The starting design is a 70-residue minibinder that lays two helices, joined by a loop, against the C-terminal part of a small CPxCG-related zinc finger protein from Halobacteria.

Target: MSCPDCGGEEAVFSVPEPLEEYTPEAALTLALCSNCLRVRPSENPPTEGISGPLAGAIPDGEGGAAVVVLVSLLDSLALNRSAIVDCLEYAERKGVDVQLTLNRLQQEATDPHFDVARRQEQLDSFL

Starting design: NKYIIELYGKIASFFQKRKNSLLNENEEIKEKTGKKSKKLEIKIKIYRKLGFFFLKIYLYLEEREKKLQQ

Structure prediction before any mutation:
């Protein structure tokens, strides 16, 4: 499972049903690149448990998957405002600390395609 | 000092847990009445900001402690 943009190893996540409308092409599964943090629809099934170098960053379950959907929406915060809030609140209701998860993704990603810390502050100011 | 760093993490966690409880309560209200309580939304925002504020302190101090051990 290789990222088409940078060749990094990808982790595959199942999209929680309420959040399917917020994914590209209404995808049922998403691949998150462990190098650049790009997200794309995946044809591959999610693996059992944790796979790849992001295993310690993203919590298991639907809350962690909601953060992956949220990451896919960060390309345009203004256009995706309501979708981002819905994903964040879904993750929070599942007990996931979204800002902590984003910090861990920044720590573990090799070369993120966006400034994670700046997006965290923008996210905080908009909530 | 590890004790103080852990204290900030616990404070951040306290606010996050309170926020999560309010989010679940507001979701129940929405299911029963068709809309979320505005009073709870305000409390959720306050707790989210407090949680993130103390989280940032925790993460900063944790990183500084790590560097001092090098």
């Amino acid at each position: 499972m290789s990222c088409p943009d940078c060749g990094g190893e990808e982790a595959v996540f199942s999209v929680p049903e309420p959040l399917e409308e917020y994914t590209p092409e209404a995808a049922l599964t998403l691949a998150l690149c462990s190098n650049c943090l790009r997200v794309r629809p995946s044809e591959n099934p999610p693996t059992e448990g944790i796979s790849g170098p992001l295993a310690g960053a993203i919590p298991d379950g639907e809350g962690g998957a909601a953060v992956v959907v949220l990451v896919s929406l960060l390309d345009s915060l203004a256009l995706n405002r309501s979708a981002i809030v819905d994903c964040l609140e879904y993750a929070e209701r599942k007990g996931v600390d979204v800002q902590l998860t984003l910090n861990r993704l920044q720590q573990e990603a090799t070369d993120p395609h966006f400034d994670v810390a700046r997006r965290q502050e923008q996210l905080d100011s908009f909530l | 000092n590890k004790y103080i760093i852990e204290l900030y993490g616990k404070i951040a966690s306290f606010f996050q847990k309170r926020k999560n409880s309010l989010l679940n309560e507001n979701e129940e209200i929405k299911e029963k009445t068709g809309k979320k309580s505005k009073k709870l939304e305000i409390k959720i925002k306050i707790y989210r900001k407090l949680g993130f504020f103390f989280l940032k302190i925790y993460l900063y101090l944790e990183e500084r402690e790590k560097k001092l051990q090098q």

All structures here are computed, and every verdict on binding is a prediction from a modelled interface, not a measurement.

On the binder's first helix, Q16 rests on target D97 and L23 on target E89 and E92, while K19 and E27 form salt bridges with target E92 and R93, respectively. In the loop, K36 pairs with target E89 but lies near the like charge of target R93. On the second helix, R48 pairs with target E92, K49 hydrogen-bonds to the backbone of target D124, and K56 pairs with target E121. Binder F52, L55 and L59 together cover target Q99, L100, N103 and D124. Each new design carries substitutions in the binder and is compared with its parent, the best design so far.

L59Q is predicted to weaken binding greatly. In the parent, this second-helix leucine lies against target N103; with glutamine, the binder cannot be placed confidently. A nonpolar side chain may be needed here, even opposite a polar residue.

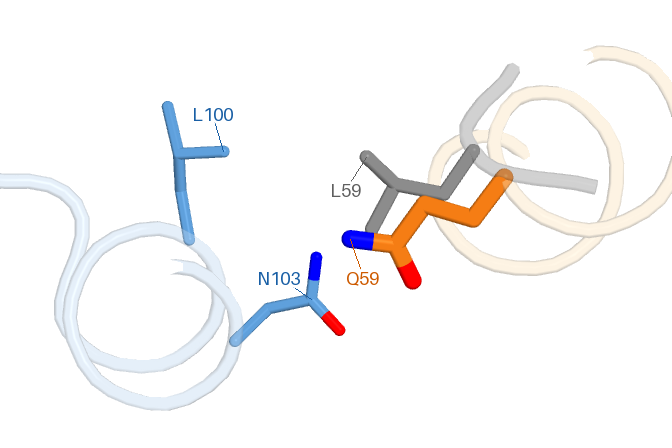
L59Q is shown with target L100 and N103, with the old side chain gray, the new one orange and target residues blue. Dashes in these pictures mark polar contacts in a single prediction; the text goes by what most predictions agree on, which may be fewer bonds.

E27D+F52Y leaves predicted binding about the same, so the parent stays. The shorter D27 keeps the salt bridge with target R93, and Y52 adds a hydrogen bond to target E121, but binder K36 loses its salt bridge with target E89. The gain and the loss may cancel.

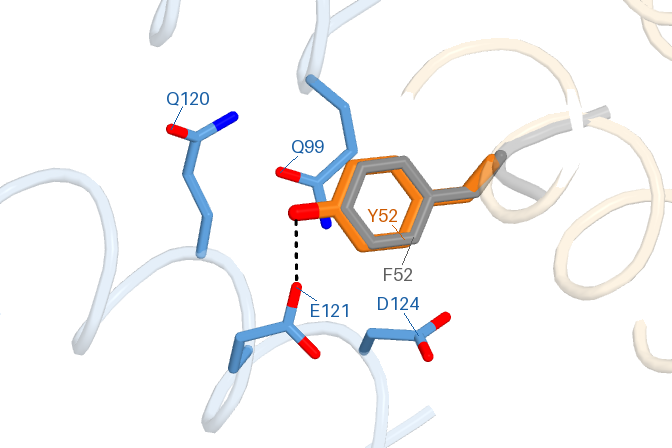
F52Y is shown with target Q99, Q120, E121 and D124.

K36L+L59H comes out far behind in the prediction. It removes the loop charge that pairs with target E89 and puts a polar ring in place of the leucine on target N103. No reliable complex emerges, and either substitution could be responsible.

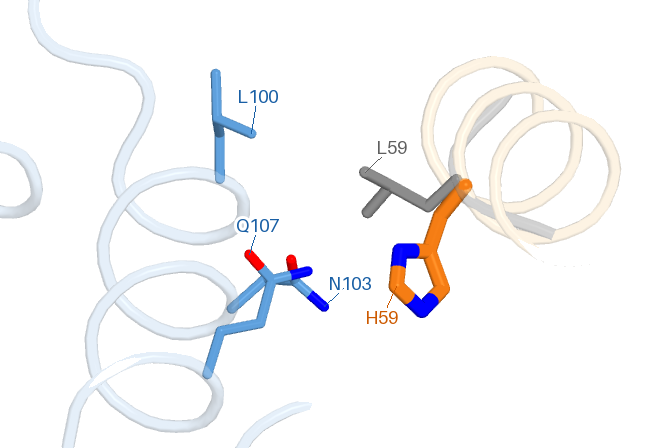
L59H is overlaid on the parent's pose, beside target L100, N103 and Q107.

With K56Q, the modelled interface deteriorates severely. Neutral glutamine cannot reproduce the lysine's salt bridge with target E121, and the binder's position becomes uncertain. That charge pair probably helps anchor the second helix.

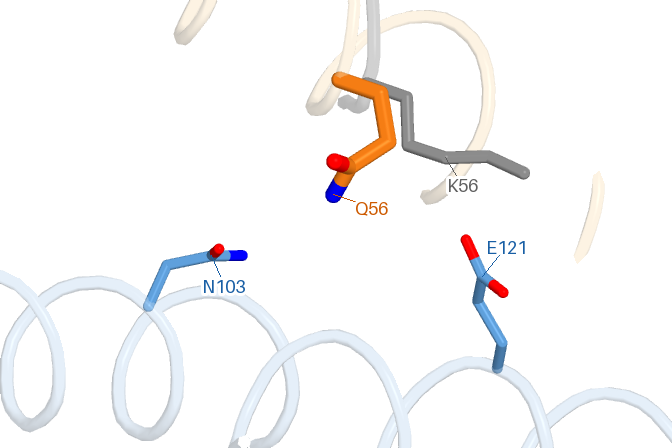
K56Q is shown with target N103 and E121.

K45H makes no clear difference to predicted binding and is not kept. On the second helix, the lysine only grazes target L127, whereas histidine hydrogen-bonds to its backbone. Binder N24 also gains a hydrogen bond to the backbone of target R93. Extra hydrogen bonds need not pay off, perhaps because they replace bonds to water.

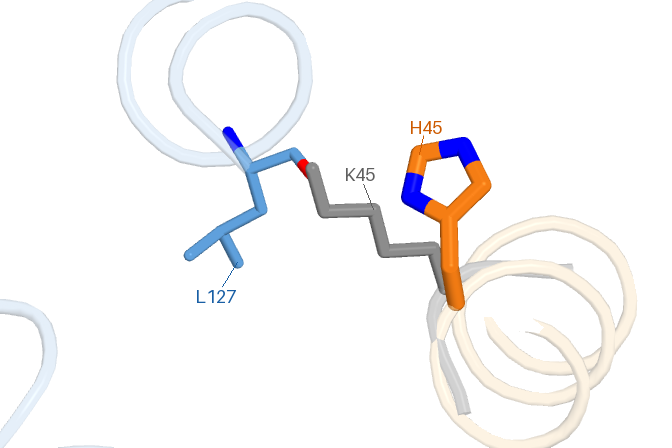
K45H is shown with target L127.

Q16N+S21A is predicted to strengthen binding and becomes the parent. Both sites are on the first helix: the shorter N16 still rests on target D97, and position 21 has no lasting target contact before or after. Elsewhere, binder N24 gains a hydrogen bond to the backbone of target R93, and binder F52 now meets target E121. Alanine may stabilize the helix, or asparagine may let it settle differently, but their contributions cannot be separated.

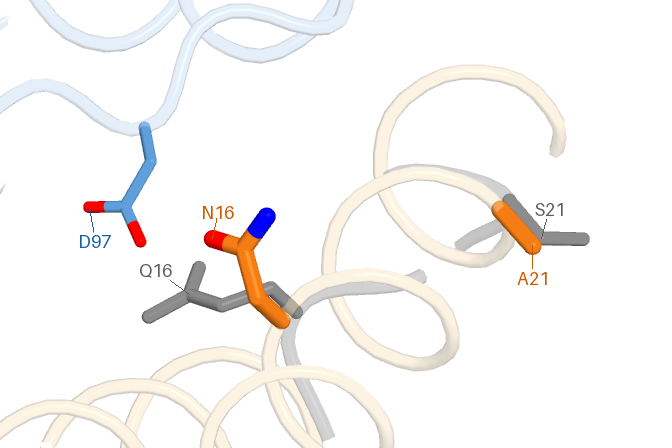
Q16N+S21A is shown with target D97.

The L55F design is predicted to bind far worse. Leucine on the second helix fits against target Q99 and L100, while phenylalanine leaves no dependable binding arrangement. Both are hydrophobic, so the likely trouble is the ring's size and shape.

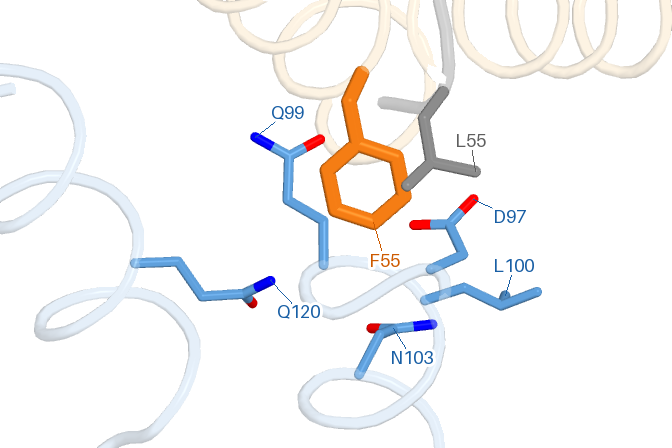
L55F is shown with target D97, Q99, L100, N103 and Q120.

N24Y falls far behind the parent in the prediction. The first-helix asparagine lies against target R93 and hydrogen-bonds to its backbone. With tyrosine the complex is no longer modelled with confidence, plausibly because a large ring cannot fit so near that backbone.

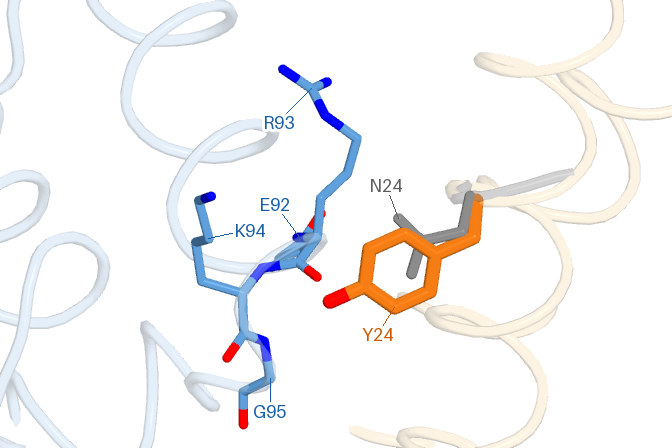
N24Y is overlaid on the parent's pose, beside target E92, R93, K94 and G95.

R48E is predicted to weaken binding sharply. In the parent, the arginine forms salt bridges with target E89 and E92 and leans on target L127. Glutamate would face those acids with a negative charge, and repulsion could explain why the binder finds no clear seat.

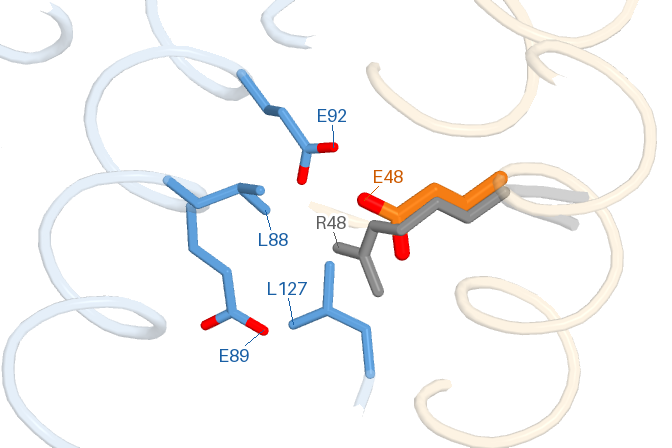
R48E is overlaid on the parent's pose, beside target L88, E89, E92 and L127.

With K36S+K49F, the modelled interface deteriorates greatly. Serine cannot form the loop's salt bridge with target E89, and phenylalanine's side chain cannot hydrogen-bond to the backbone of target D124. The placement becomes unreliable, possibly through either loss or both.

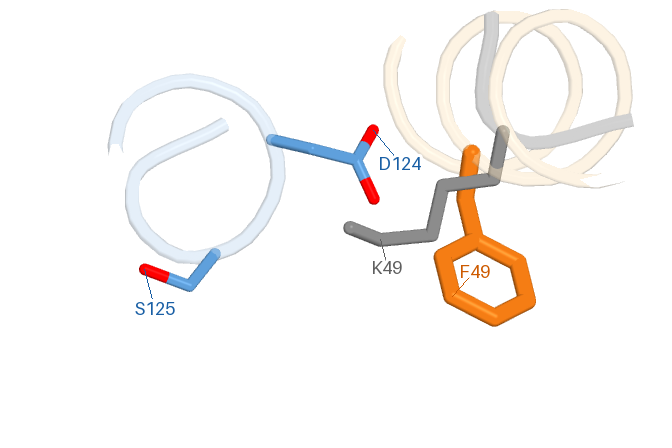
K49F is shown with target D124 and S125.

F52Y on its own comes out ahead in the prediction and joins Q16N+S21A in the parent. Phenylalanine touches target Q99, Q120, E121 and D124; tyrosine stays against Q99 and D124 and hydrogen-bonds to E121. Its hydroxyl seems to give that acid a partner while the ring remains in place. The neutral result of E27D+F52Y may reflect a cost of E27D or the different parent, so a substitution can be worth retesting alone.

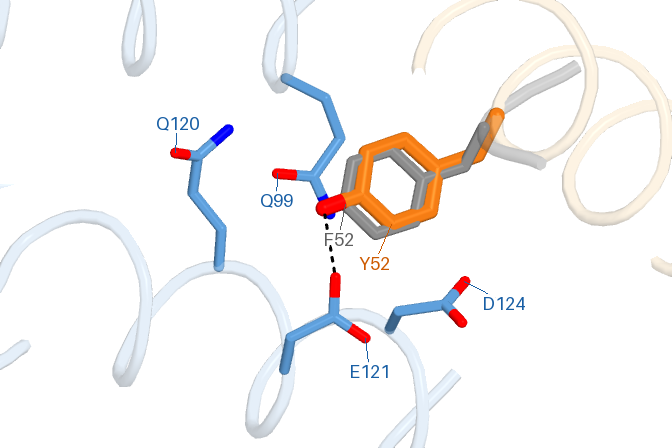
F52Y is shown among target Q99, Q120, E121 and D124.

K19H+R48H is predicted to bind much worse. Both original residues form salt bridges with target E92, and R48 also reaches target E89. Histidine is shorter and mostly uncharged at neutral pH, which may be why no convincing complex results.

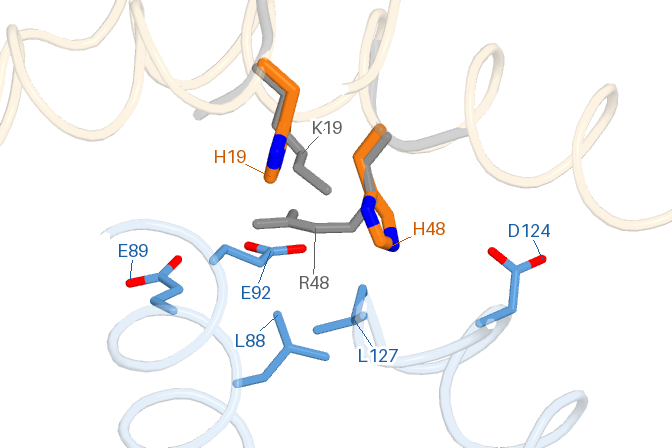
K19H+R48H is overlaid on the parent's pose, beside target L88, E89, E92, D124 and L127.

N24E is predicted to weaken binding. The hydrogen bond to the backbone of target R93 disappears, and glutamate only brushes that residue. An acid near an arginine looks attractive, but this site appears to prefer a compact amide, which can donate a hydrogen bond as a carboxylate cannot.

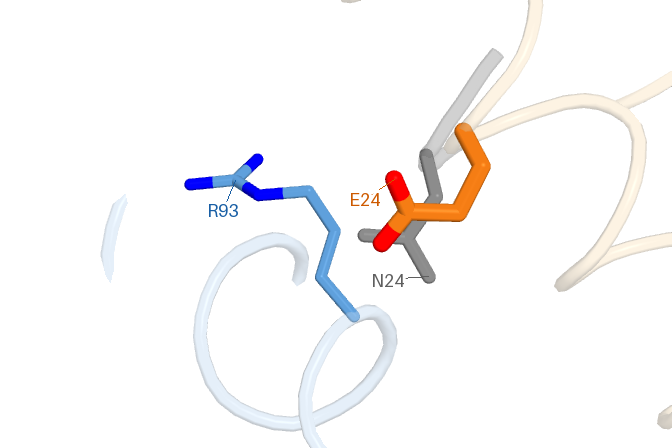
N24E is shown with target R93.

N16F+L23S comes out far behind in the prediction. A bulky ring replaces the asparagine on target D97, and a small polar residue replaces the leucine spanning target E89, E92 and R93. Crowding, lost packing or both could account for the binder's ill-defined position.

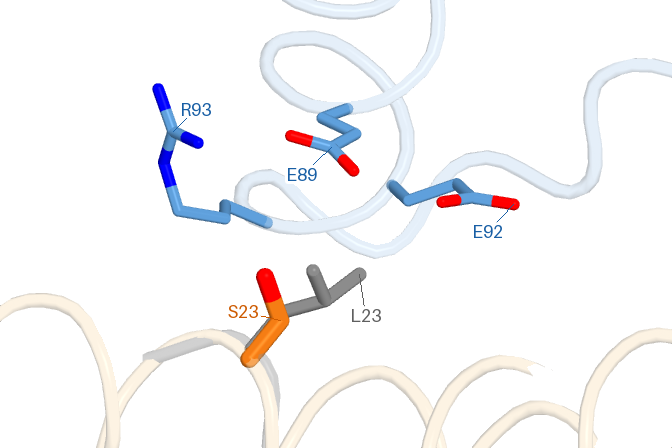
L23S is overlaid on the parent's pose, beside target E89, E92 and R93.

With L23E, the modelled interface deteriorates drastically. Leucine probably rests on the hydrocarbon portions of target E89, E92 and R93. Glutamate would trade that nonpolar surface for a negative charge beside two acids, a likely reason that no trustworthy arrangement is found.

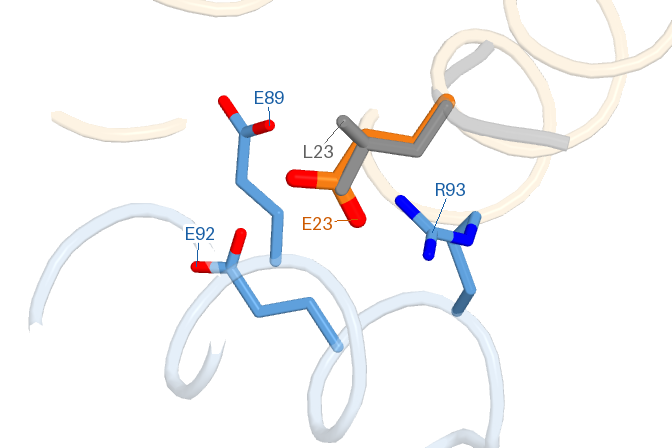
L23E is overlaid on the parent's pose, beside target E89, E92 and R93.

L23I+L55G is predicted to bind far worse. Isoleucine changes the branching against target E89, E92 and R93, while glycine removes the side chain on target Q99 and L100 and tends to loosen helices. The binder has no settled placement, but this pair cannot tell us whether isoleucine alone is tolerated.

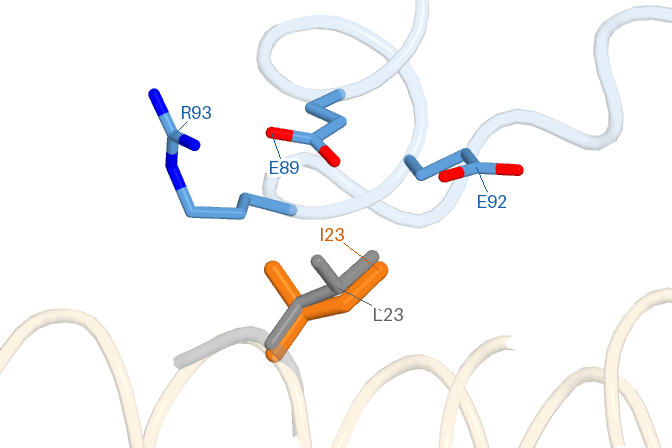
L23I is overlaid on the parent's pose, beside target E89, E92 and R93.

With N20S, the modelled interface improves, and the design becomes the parent. On the first helix, asparagine only skims target E92 and G95, whereas serine hydrogen-bonds to the backbone of target E92 and R93. Binder N16 also gains a hydrogen bond to the backbone of target G95. The smaller side chain seems to fit better where the target's helix gives way to a loop.

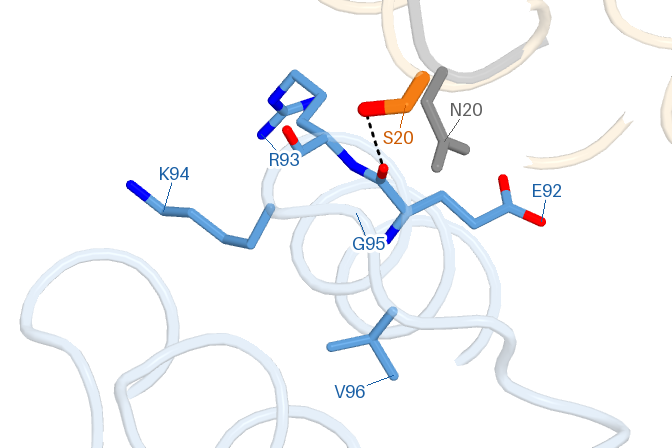
N20S is shown with target E92, R93, K94, G95 and V96.

L23Y+N24Y is predicted to weaken binding greatly. Large rings replace both the leucine across target E89, E92 and R93 and the asparagine bonded to the backbone of R93, leaving the complex uncertain. N24Y alone fares very poorly in an earlier parent, so little can be concluded about L23Y.

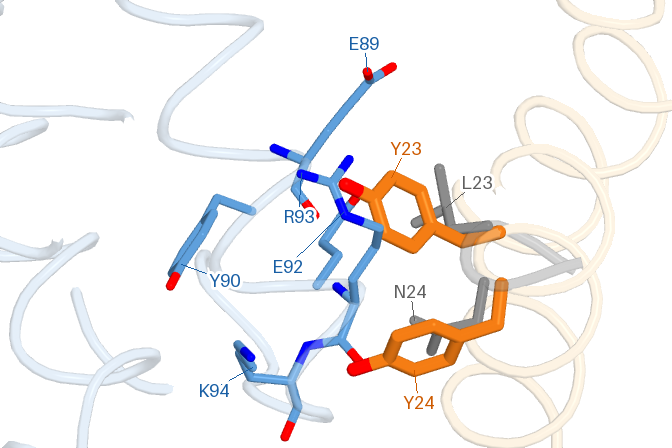
L23Y+N24Y is overlaid on the parent's pose, beside target E89, Y90, E92, R93 and K94.

The best design overall is Q16N+N20S+S21A+F52Y. Its interface is modelled with confidence, and it is predicted to bind far better than the starting design.

Final design: NKYIIELYGKIASFFNKRKSALLNENEEIKEKTGKKSKKLEIKIKIYRKLGYFFLKIYLYLEEREKKLQQ

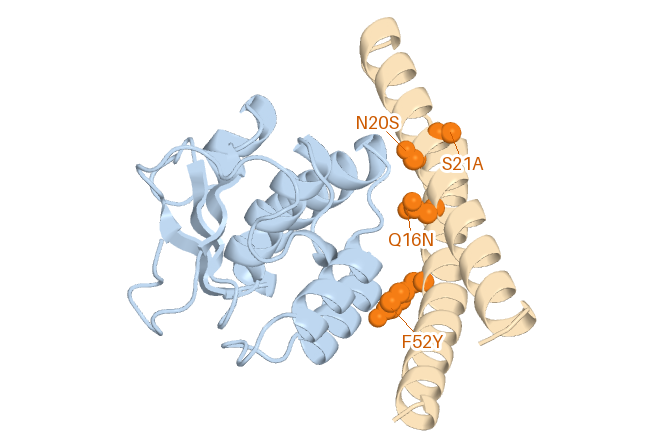
The final complex is shown with the target pale blue, the binder pale orange and the side chains that differ from the start as orange spheres.

Against this target, the predictions favor a binder that complements its charges: positive K19 and R48 facing target E92, and K56 facing target E121. Single substitutions support R48 and K56, while the evidence for K19 comes only from a pair. The final model also pairs binder E27, K36, K49 and E62 with target R93, E89, D124 and R104, respectively, though their individual worth is not established.

Along the first helix, the predictions favor compact polar side chains, N16, S20 and N24, that hydrogen-bond to the target backbone at E92, R93 and G95. For packing, they favor leucine at binder positions 23, 55 and 59, and at 52 a tyrosine whose ring lies on target Q99 and D124 while its hydroxyl reaches E121. They argue against acids at binder positions 23, 24 and 48, bulky rings at 24 and 55, loss of charge at 56, and a polar replacement at 59.